Design review of a nanobody against chemotaxis protein CheY

This site on CheY poses a mixed chemical problem. Leucine, isoleucine and phenylalanine side chains lie among glutamates and exposed backbone, so a binder has to cover greasy surface without stranding polar groups away from water. Every structure and binding outcome described here is computed rather than measured.

Target sequence: MYRLMIVDDSMIIRNRISRTTEEQFSVVCMAKNGKEAIDLCKKYQPDIVTIDLTMPEMDGIETIPKLLEVHPSVQILVVSALNDEATGLEALELGASGFLTKPFTENGLLKALNEIVEFIEEED

Starting nanobody: QLQLVESGGGLVQAGGSMRLSCAASGSTRFRASGWHRQAPGKQRELVAAILIGGTLYDDSVKGRFTISRDNTKNTVYLQMNSLKVEDTAVYYCARYLNGRRGKIYWGQGTQVTVSS

The predicted pose of the binder on its target:
């Protein structure tokens, strides 16, 4: 199973993503902010990170390059609010692999994660 | 080295349409692709991208431009409709590897000129 870290300041959203993904992915850690995400990413070395860009304590944009510094092969799926395409374009330039707009469906989340898996497996 | 070959472009009347193409040599798969443009005297700006989860557009082109890809040809496209004089620029294809260790591969640039 591919190893997933979930980064969002909302416990409700972290738990929803965990429930949605737990049959297909190993949720190895969850973080409530960018600082925790960096520390946990270094420790657990997840294959995939979902990260919310609107976290109030630390800019999710700022976190993306720091995750890649501690784990260069990590695949980053950004989750952000509607009407935030400029931030999504910036996240892409910083190294994000994908972008998912809130509100998202469970099928939409799983589809995006499975596309990342397909890319990882084709690289192998 | 990997090379990107851009095609399309040229002169078009305002209100017209044009399609740009960007083929990558070899079999490298990119996690994302985009189109940047640079107008005379201005900085290069990213206007459209395709990545996992969908497409993203700068507000200046949203609703008029459509990015798409054909993975079997390792090619990305930019369909430009309802062209305006201010869309006049050199357009650059960009292909992205993931992470800060990844490289951005740039096309040579193709001129798009929109006449009134």
């Amino acid at each position: 199973m591919y190893r997933l870290m979930i980064v969002d300041d909302s416990m409700i959203i972290r738990n929803r993503i965990s429930r949605t993904t737990e049959e297909q992915f190993s949720v190895v850690c969850m973080a409530k902010n960018g600082k925790e995400a960096i520390d946990l990413c270094k420790k657990y070395q997840p294959d995939i990170v979902t990260i919310d860009l609107t976290m109030p304590e630390m800019d999710g944009i700022e976190t993306i390059p720091k995750l890649l510094e501690v784990h260069p092969s990590v695949q980053i799926l950004v989750v952000s609010a509607l009407n935030d395409e400029a931030t999504g374009l910036e996240a892409l330039e910083l190294g994000a692999s994908g972008f998912l707009t809130k509100p998202f469906t469970e099928n939409g989340l799983l589809k995006a994660l499975n596309e990342i898996v397909e890319f990882i497996e084709e690289e192998d | 080295q990997l090379q990107l070959v851009e095609s399309g472009g040229g002169l078009v009347q305002a209100g017209g349409s044009m399609r740009l193409s960007c083929a990558a040599s070899g079999s490298t798969r990119f996690r994302a692709s985009g189109w940047h443009r640079q107008a005379p005297g201005k900085q290069r700006e990213l206007v459209a991208a395709i990545l996992i989860g969908g497409t993203l557009y700068d507000d200046s082109v949203k609703g008029r431009f459509t990015i798409s890809r054909d993975n079997t040809k390792n090619t990305v496209y930019l369909q430009m409709n309802s062209l305006k004089v201010e869309d006049t620029a050199v357009y650059y294809c960009a292909r992205y590897l993931n992470g800060r260790r990844g490289k951005i591969y740039w096309g040579q640039g193709t001129q798009v000129t929109v006449s009134s």

Numbering runs sequentially along each chain, not by an antibody scheme. Of the binder's three recognition loops, CDR1 starts against target Phe119 and Glu122, CDR2 forms backbone hydrogen bonds with target Ser97 and Phe99, and CDR3 reaches target Leu68, Gln75, Leu92 and Ser97.

1. With the swap of arginine 100 to isoleucine in CDR3, predicted binding worsens. The arginine rests on target Leu68, whereas isoleucine lies against target Leu92 and makes a backbone hydrogen bond with it. Binder Ala32 loses that same leucine and binder Ile52 loses target Gly98, so the new contact may come at the expense of existing packing.

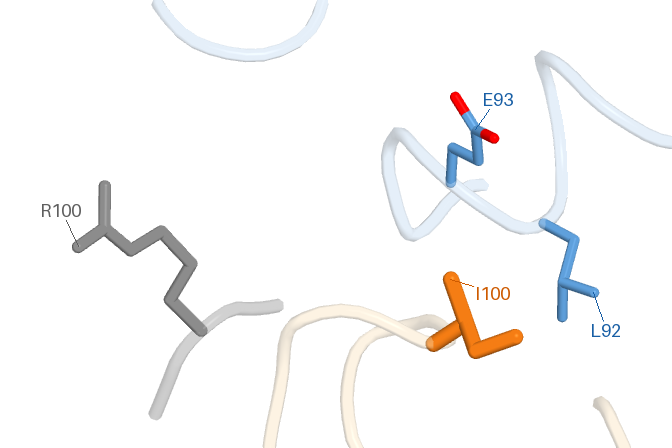
Arginine 100 to isoleucine near target Leu92 and Glu93, with the old binder laid onto the new pose, the old side chain gray, the new one orange and target residues blue. These views use one predicted model apiece and draw its polar contacts as dashes; the discussion ignores those that don't recur across predictions.

2. The computed outcome of asparagine 98 to proline, arginine 100 to tyrosine and arginine 101 to glycine, all in CDR3, is a loss of binding. Proline touches target Ser97 but cannot make asparagine's hydrogen bonds to it and Gln75. Tyrosine meets target Leu68, Glu69 and Pro72, while binder position 101 has no steady contact either way. The lost hydrogen bonds are a plausible cost, though no swap is isolated.

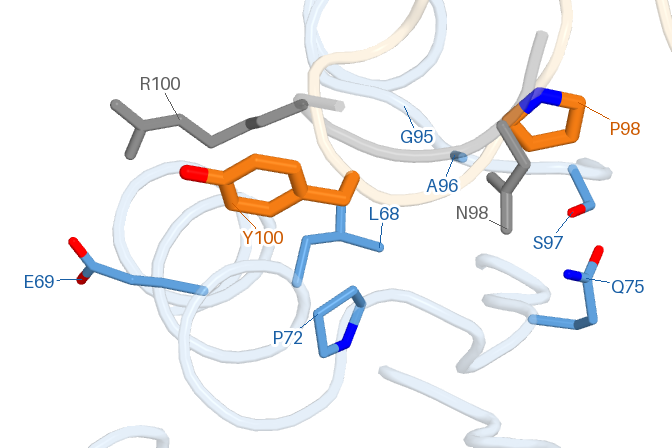
Arginine 100 to tyrosine and asparagine 98 to proline, with target Leu68, Glu69, Pro72, Gln75 and Ser97.

3. After tyrosine 96 to leucine, glycine 99 to leucine and arginine 100 to lysine in CDR3, modelled affinity is much lower. Binder position 96 keeps target Leu92, the leucine at 99 reaches target Phe119 and Glu123, and lysine finds no lasting partner. Binder Ala32, Leu46 and Leu56 each lose a contact along the target helix bearing Leu92, which suggests that the altered loop disturbs the wider fit.

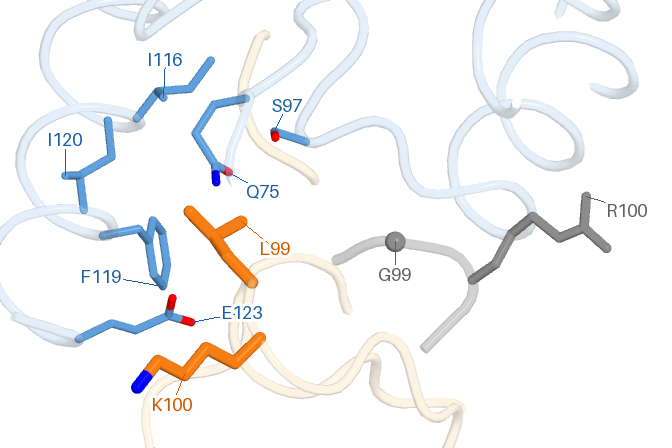
Glycine 99 to leucine and arginine 100 to lysine near target Gln75, Phe119 and Glu123, with the old binder laid onto the new pose.

4. Seemingly, the arginine 31 to histidine variant has a higher predicted affinity than the running best. This CDR1 residue stays against target Phe119 and now also touches target Ser97. A shorter, mostly neutral side chain may sit more easily here than a long, charged one. The swap is carried forward.

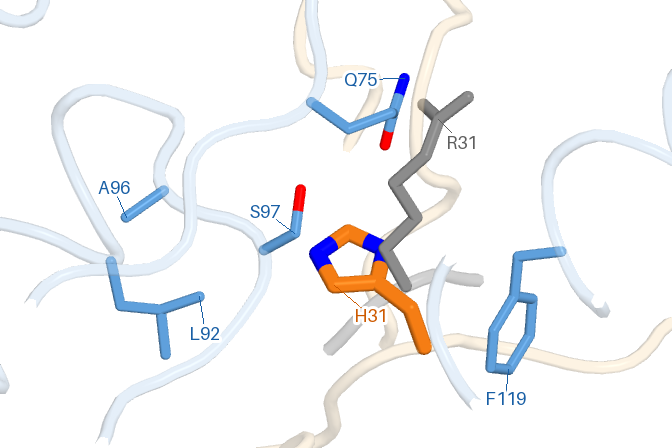
Arginine 31 to histidine, with target Leu92, Ser97 and Phe119.

5. Assuming the binder acquires leucine 51 to methionine and leucine 56 to lysine in CDR2, plus arginine 100 to phenylalanine, the complex is expected to be less stable. Methionine keeps target Leu92 and Gly98 but loses Phe99, and binder Ile52 loses target Gly98. Lysine retains its predecessor's partners, while phenylalanine has no steady contact. Thinner packing on the target strand may explain the decline.

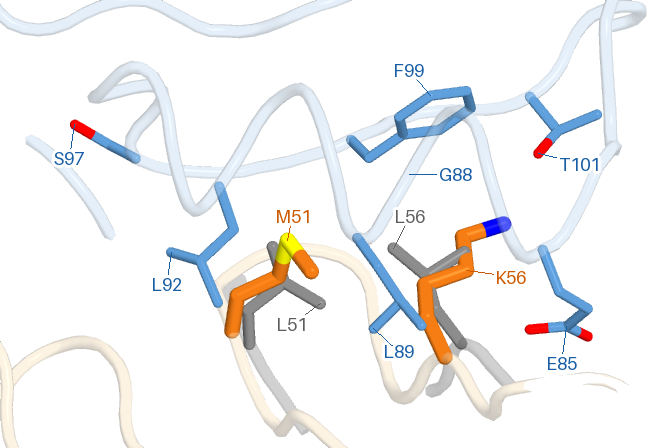
Leucine 56 to lysine and leucine 51 to methionine, with target Glu85, Leu89, Leu92 and Phe99.

6. With leucine 56 to lysine, asparagine 98 to tryptophan and arginine 101 to aspartate, predicted binding improves. In place of asparagine's hydrogen bond to target Ser97, tryptophan covers target Gly95, bonds to the backbone of target Leu92 and uses its own backbone to bond with target Gln75. Binder His31 and Arg100 gain hydrogen bonds to the target backbone at Ser97 and Phe119, respectively. Lysine keeps target Glu85, Gly88, Leu89 and Phe99, a setting that plausibly suits its greasy stem and positive tip. Position 101 stays off the target. All three swaps enter the running best.

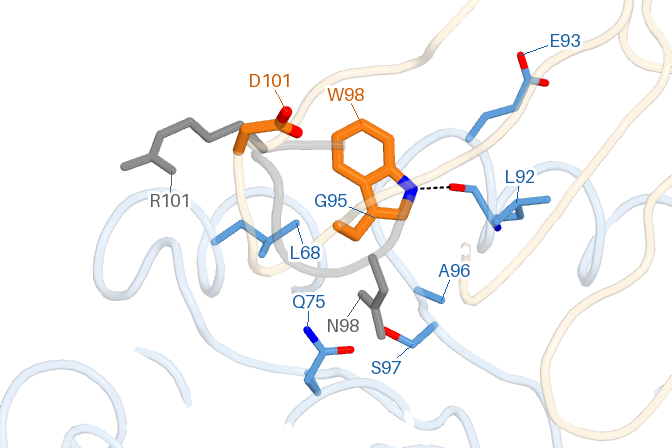
Asparagine 98 to tryptophan and arginine 101 to aspartate, with target Gln75, Leu92, Gly95 and Ser97.

7. The modelled outcome of arginine 29 to isoleucine and histidine 31 to leucine in CDR1, together with glycine 99 to histidine, is a loss of binding. CDR1 gives up a salt bridge to target Glu122 and a hydrogen bond to target Ser97. The new histidine bonds to target Gln75 and Glu123, but binder Trp98 loses its own bond to that glutamine. The added contacts apparently fail to repay these losses.

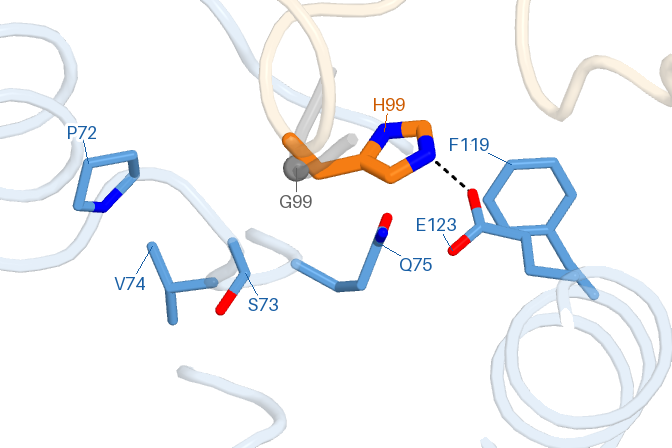
Glycine 99 to histidine, with target Ser73, Gln75, Phe119 and Glu123.

8. After isoleucine 52 to asparagine, threonine 55 to asparagine and lysine 56 to leucine in CDR2, computed affinity is far lower. Binder position 52 keeps its backbone hydrogen bonds but loses target Gly98 and Ala112. Position 56 loses target Glu85, which position 55 had only brushed. Placing a polar amide against target Ile116 is probably costly, although the three swaps cannot be separated.

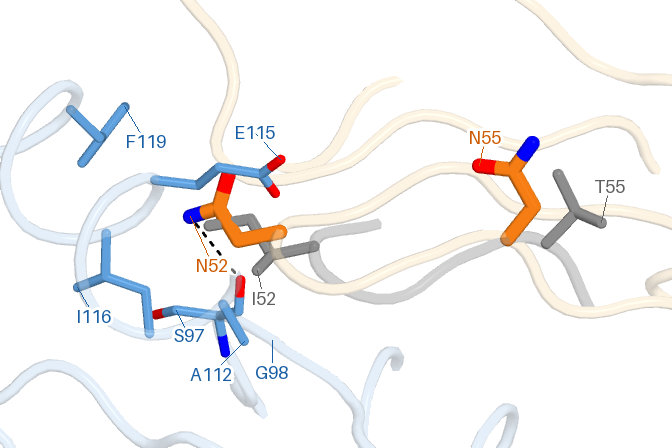
Isoleucine 52 to asparagine and threonine 55 to asparagine, with target Ser97, Gly98, Ala112, Glu115 and Ile116.

9. The variant with histidine 31 to asparagine, glycine 99 to isoleucine and arginine 100 to tyrosine seemingly has far lower affinity than the running best, as modelled. Asparagine loses target Ser97, and tyrosine replaces the salt bridge to target Glu123 with a bond to its backbone. Isoleucine lodges against target Phe119 and Glu123, while binder Trp98 loses its bond to target Leu92. Bulk at position 99 may be displacing its neighbour.

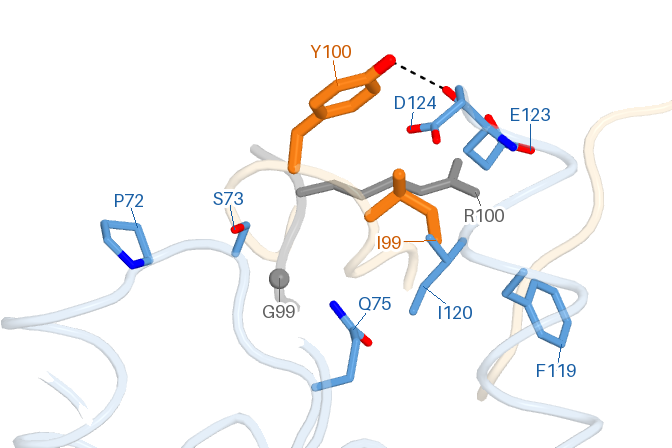
Arginine 100 to tyrosine and glycine 99 to isoleucine, with target Gln75, Phe119, Ile120 and Glu123.

10. Assuming the binder takes on glycine 53 to lysine in CDR2, with leucine 97 to phenylalanine and arginine 100 to tyrosine in CDR3, the complex is predicted to be far less stable. In the running best, the glycine skims target Phe99 and Glu115, and the other two residues lie against target Phe119. Crowding is possible, but the variant cannot be placed reliably on the target, so contacts give no explanation.

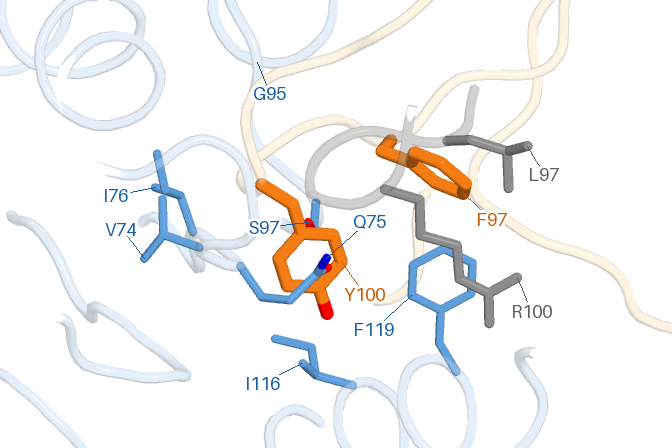
Arginine 100 to tyrosine and leucine 97 to phenylalanine near target Gln75, Ser97 and Phe119, with the variant laid onto the earlier design's pose.

11. With leucine 51 to asparagine, threonine 55 to lysine and tyrosine 96 to tryptophan, modelled binding worsens sharply. Beforehand, the leucine rests on target Gly98 and Phe99, the tyrosine meets target Leu92, and the threonine grazes target Glu85. Disturbed hydrophobic packing is a reasonable guess, but this variant also yields no trustworthy arrangement to inspect.

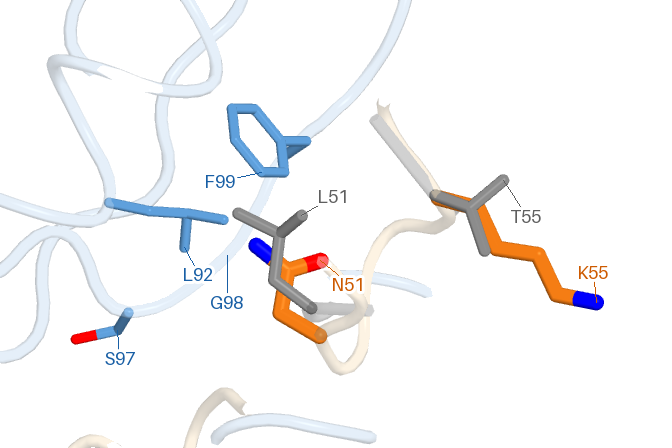
Leucine 51 to asparagine and threonine 55 to lysine, with target Leu92, Ser97, Gly98 and Phe99.

12. The predicted outcome of reverting tryptophan 98 to asparagine is a loss of binding. Asparagine makes only glancing contacts, giving up the hydrogen bonds to target Gln75 and Leu92 and the cover over Gly95. Binder His31 and Arg100 also lose their bonds to the target backbone. This single swap shows that tryptophan contributes, perhaps because its broad ring and hydrogen bond donor together steady CDR3.

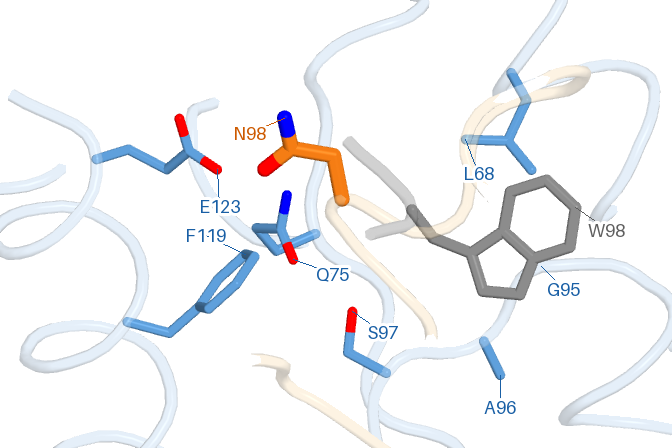
Tryptophan 98 to asparagine, with target Gln75, Gly95, Ser97 and Phe119.

13. After aspartate 58 to phenylalanine in CDR2, expected affinity is much lower. Either side chain only brushes target Leu89. Elsewhere, binder Leu51 regains target Leu92 and binder His31 loses its bond to target Ser97. These small shifts do not explain so large a drop.

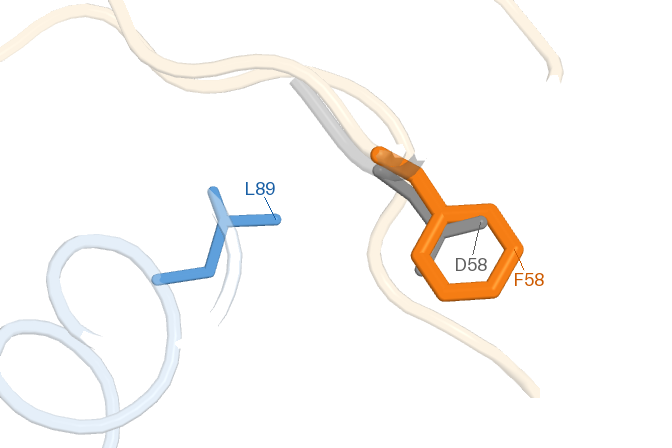
Aspartate 58 to phenylalanine beside target Leu89.

14. Seemingly, the histidine 31 to serine variant has about the same computed affinity as the running best. Serine keeps target Phe119 but loses both the packing and the hydrogen bond at target Ser97, which binder Leu51 now touches. That bond therefore looks dispensable, at least with this compensation. The running best keeps histidine.

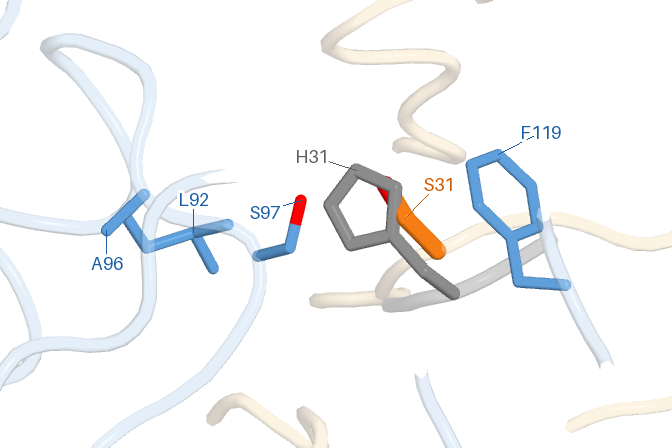
Histidine 31 to serine, with target Leu92, Ser97 and Phe119.

15. Assuming the binder acquires glycine 99 to valine alone, the modelled complex is far less stable. Glycine lightly skirts target Leu68 and Pro72 through Gln75, whereas valine presses on target Gln75, Phe119, Ile120 and Glu123. Binder His31, Trp98 and Arg100 all lose hydrogen bonds to the target backbone. The loop probably needs glycine's small size or backbone freedom, a reading consistent with the leucine, histidine and isoleucine variants too.

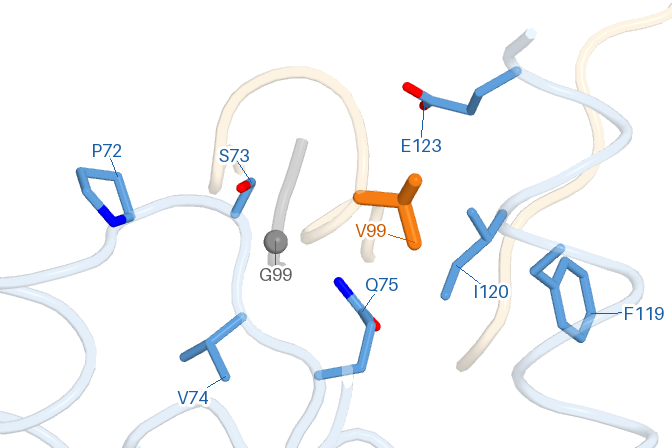
Glycine 99 to valine, with target Gln75, Phe119, Ile120 and Glu123.

16. With alanine 32 to valine in CDR1, glycine 54 to serine in CDR2 and arginine 100 to phenylalanine in CDR3, predicted binding improves. Binder position 32 moves from target Leu92 to Ser97 and Phe119, while binder Leu51 picks up target Leu92 and Ser97. Serine bonds to the backbone of target Phe99, where glycine had no steady contact. Phenylalanine gives up arginine's hydrogen bond and salt bridge but covers target Phe119 and Ile120, a natural hydrophobic match. It found no partner in variant 5, so its role probably depends on its neighbours. No swap earns the credit alone, and all three are kept.

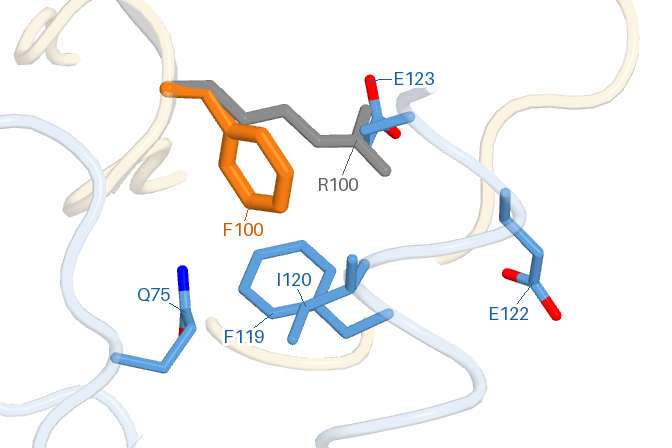
Arginine 100 to phenylalanine, with target Phe119, Ile120 and Glu123.

Variant 16 is the best design overall and is predicted to bind far better than the start. It combines His31, Val32, Ser54, Lys56, Trp98, Phe100 and Asp101 in a binder whose interface is modelled with confidence.

Final sequence: QLQLVESGGGLVQAGGSMRLSCAASGSTRFHVSGWHRQAPGKQRELVAAILIGSTKYDDSVKGRFTISRDNTKNTVYLQMNSLKVEDTAVYYCARYLWGFDGKIYWGQGTQVTVSS

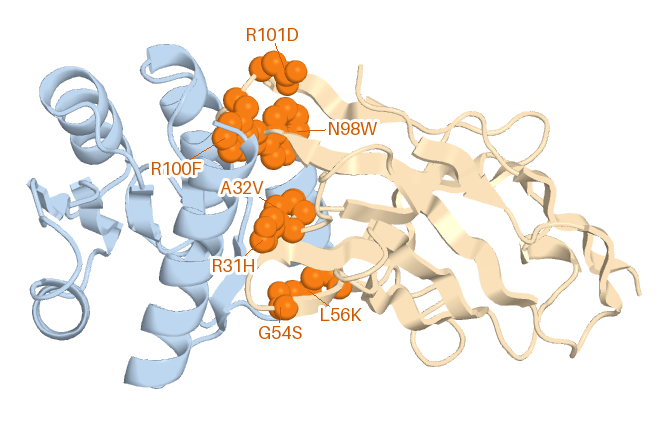
The whole final complex, with the target pale blue, the binder pale orange and side chains that differ from the start as orange spheres.

The predictions favor a binder whose CDR2 pairs its backbone with target Ser97 and Phe99 and keeps hydrophobic side chains at positions 51 and 52. In CDR3, single swaps support tryptophan at 98, reaching target Gln75, Leu92 and Gly95, followed by glycine at 99. At binder position 31, histidine does better than arginine, and serine does about as well as histidine. With support only from combined swaps, the predictions also favor hydrophobic Val32 and Phe100 around target Phe119, a small hydrogen bonding side chain at binder position 54, and lysine at 56 beside target Glu85.

The clearest things to avoid are added bulk at binder position 99 and phenylalanine in place of Asp58. Isoleucine at 100 fares poorly in the starting design, and asparagine at 51 or 52 and tyrosine at 100 are suspect, though tested only alongside other swaps. Across this site, the predictions tend to favor new packing that leaves the CDR2 backbone pairing and both hydrogen bonds of binder Trp98 intact.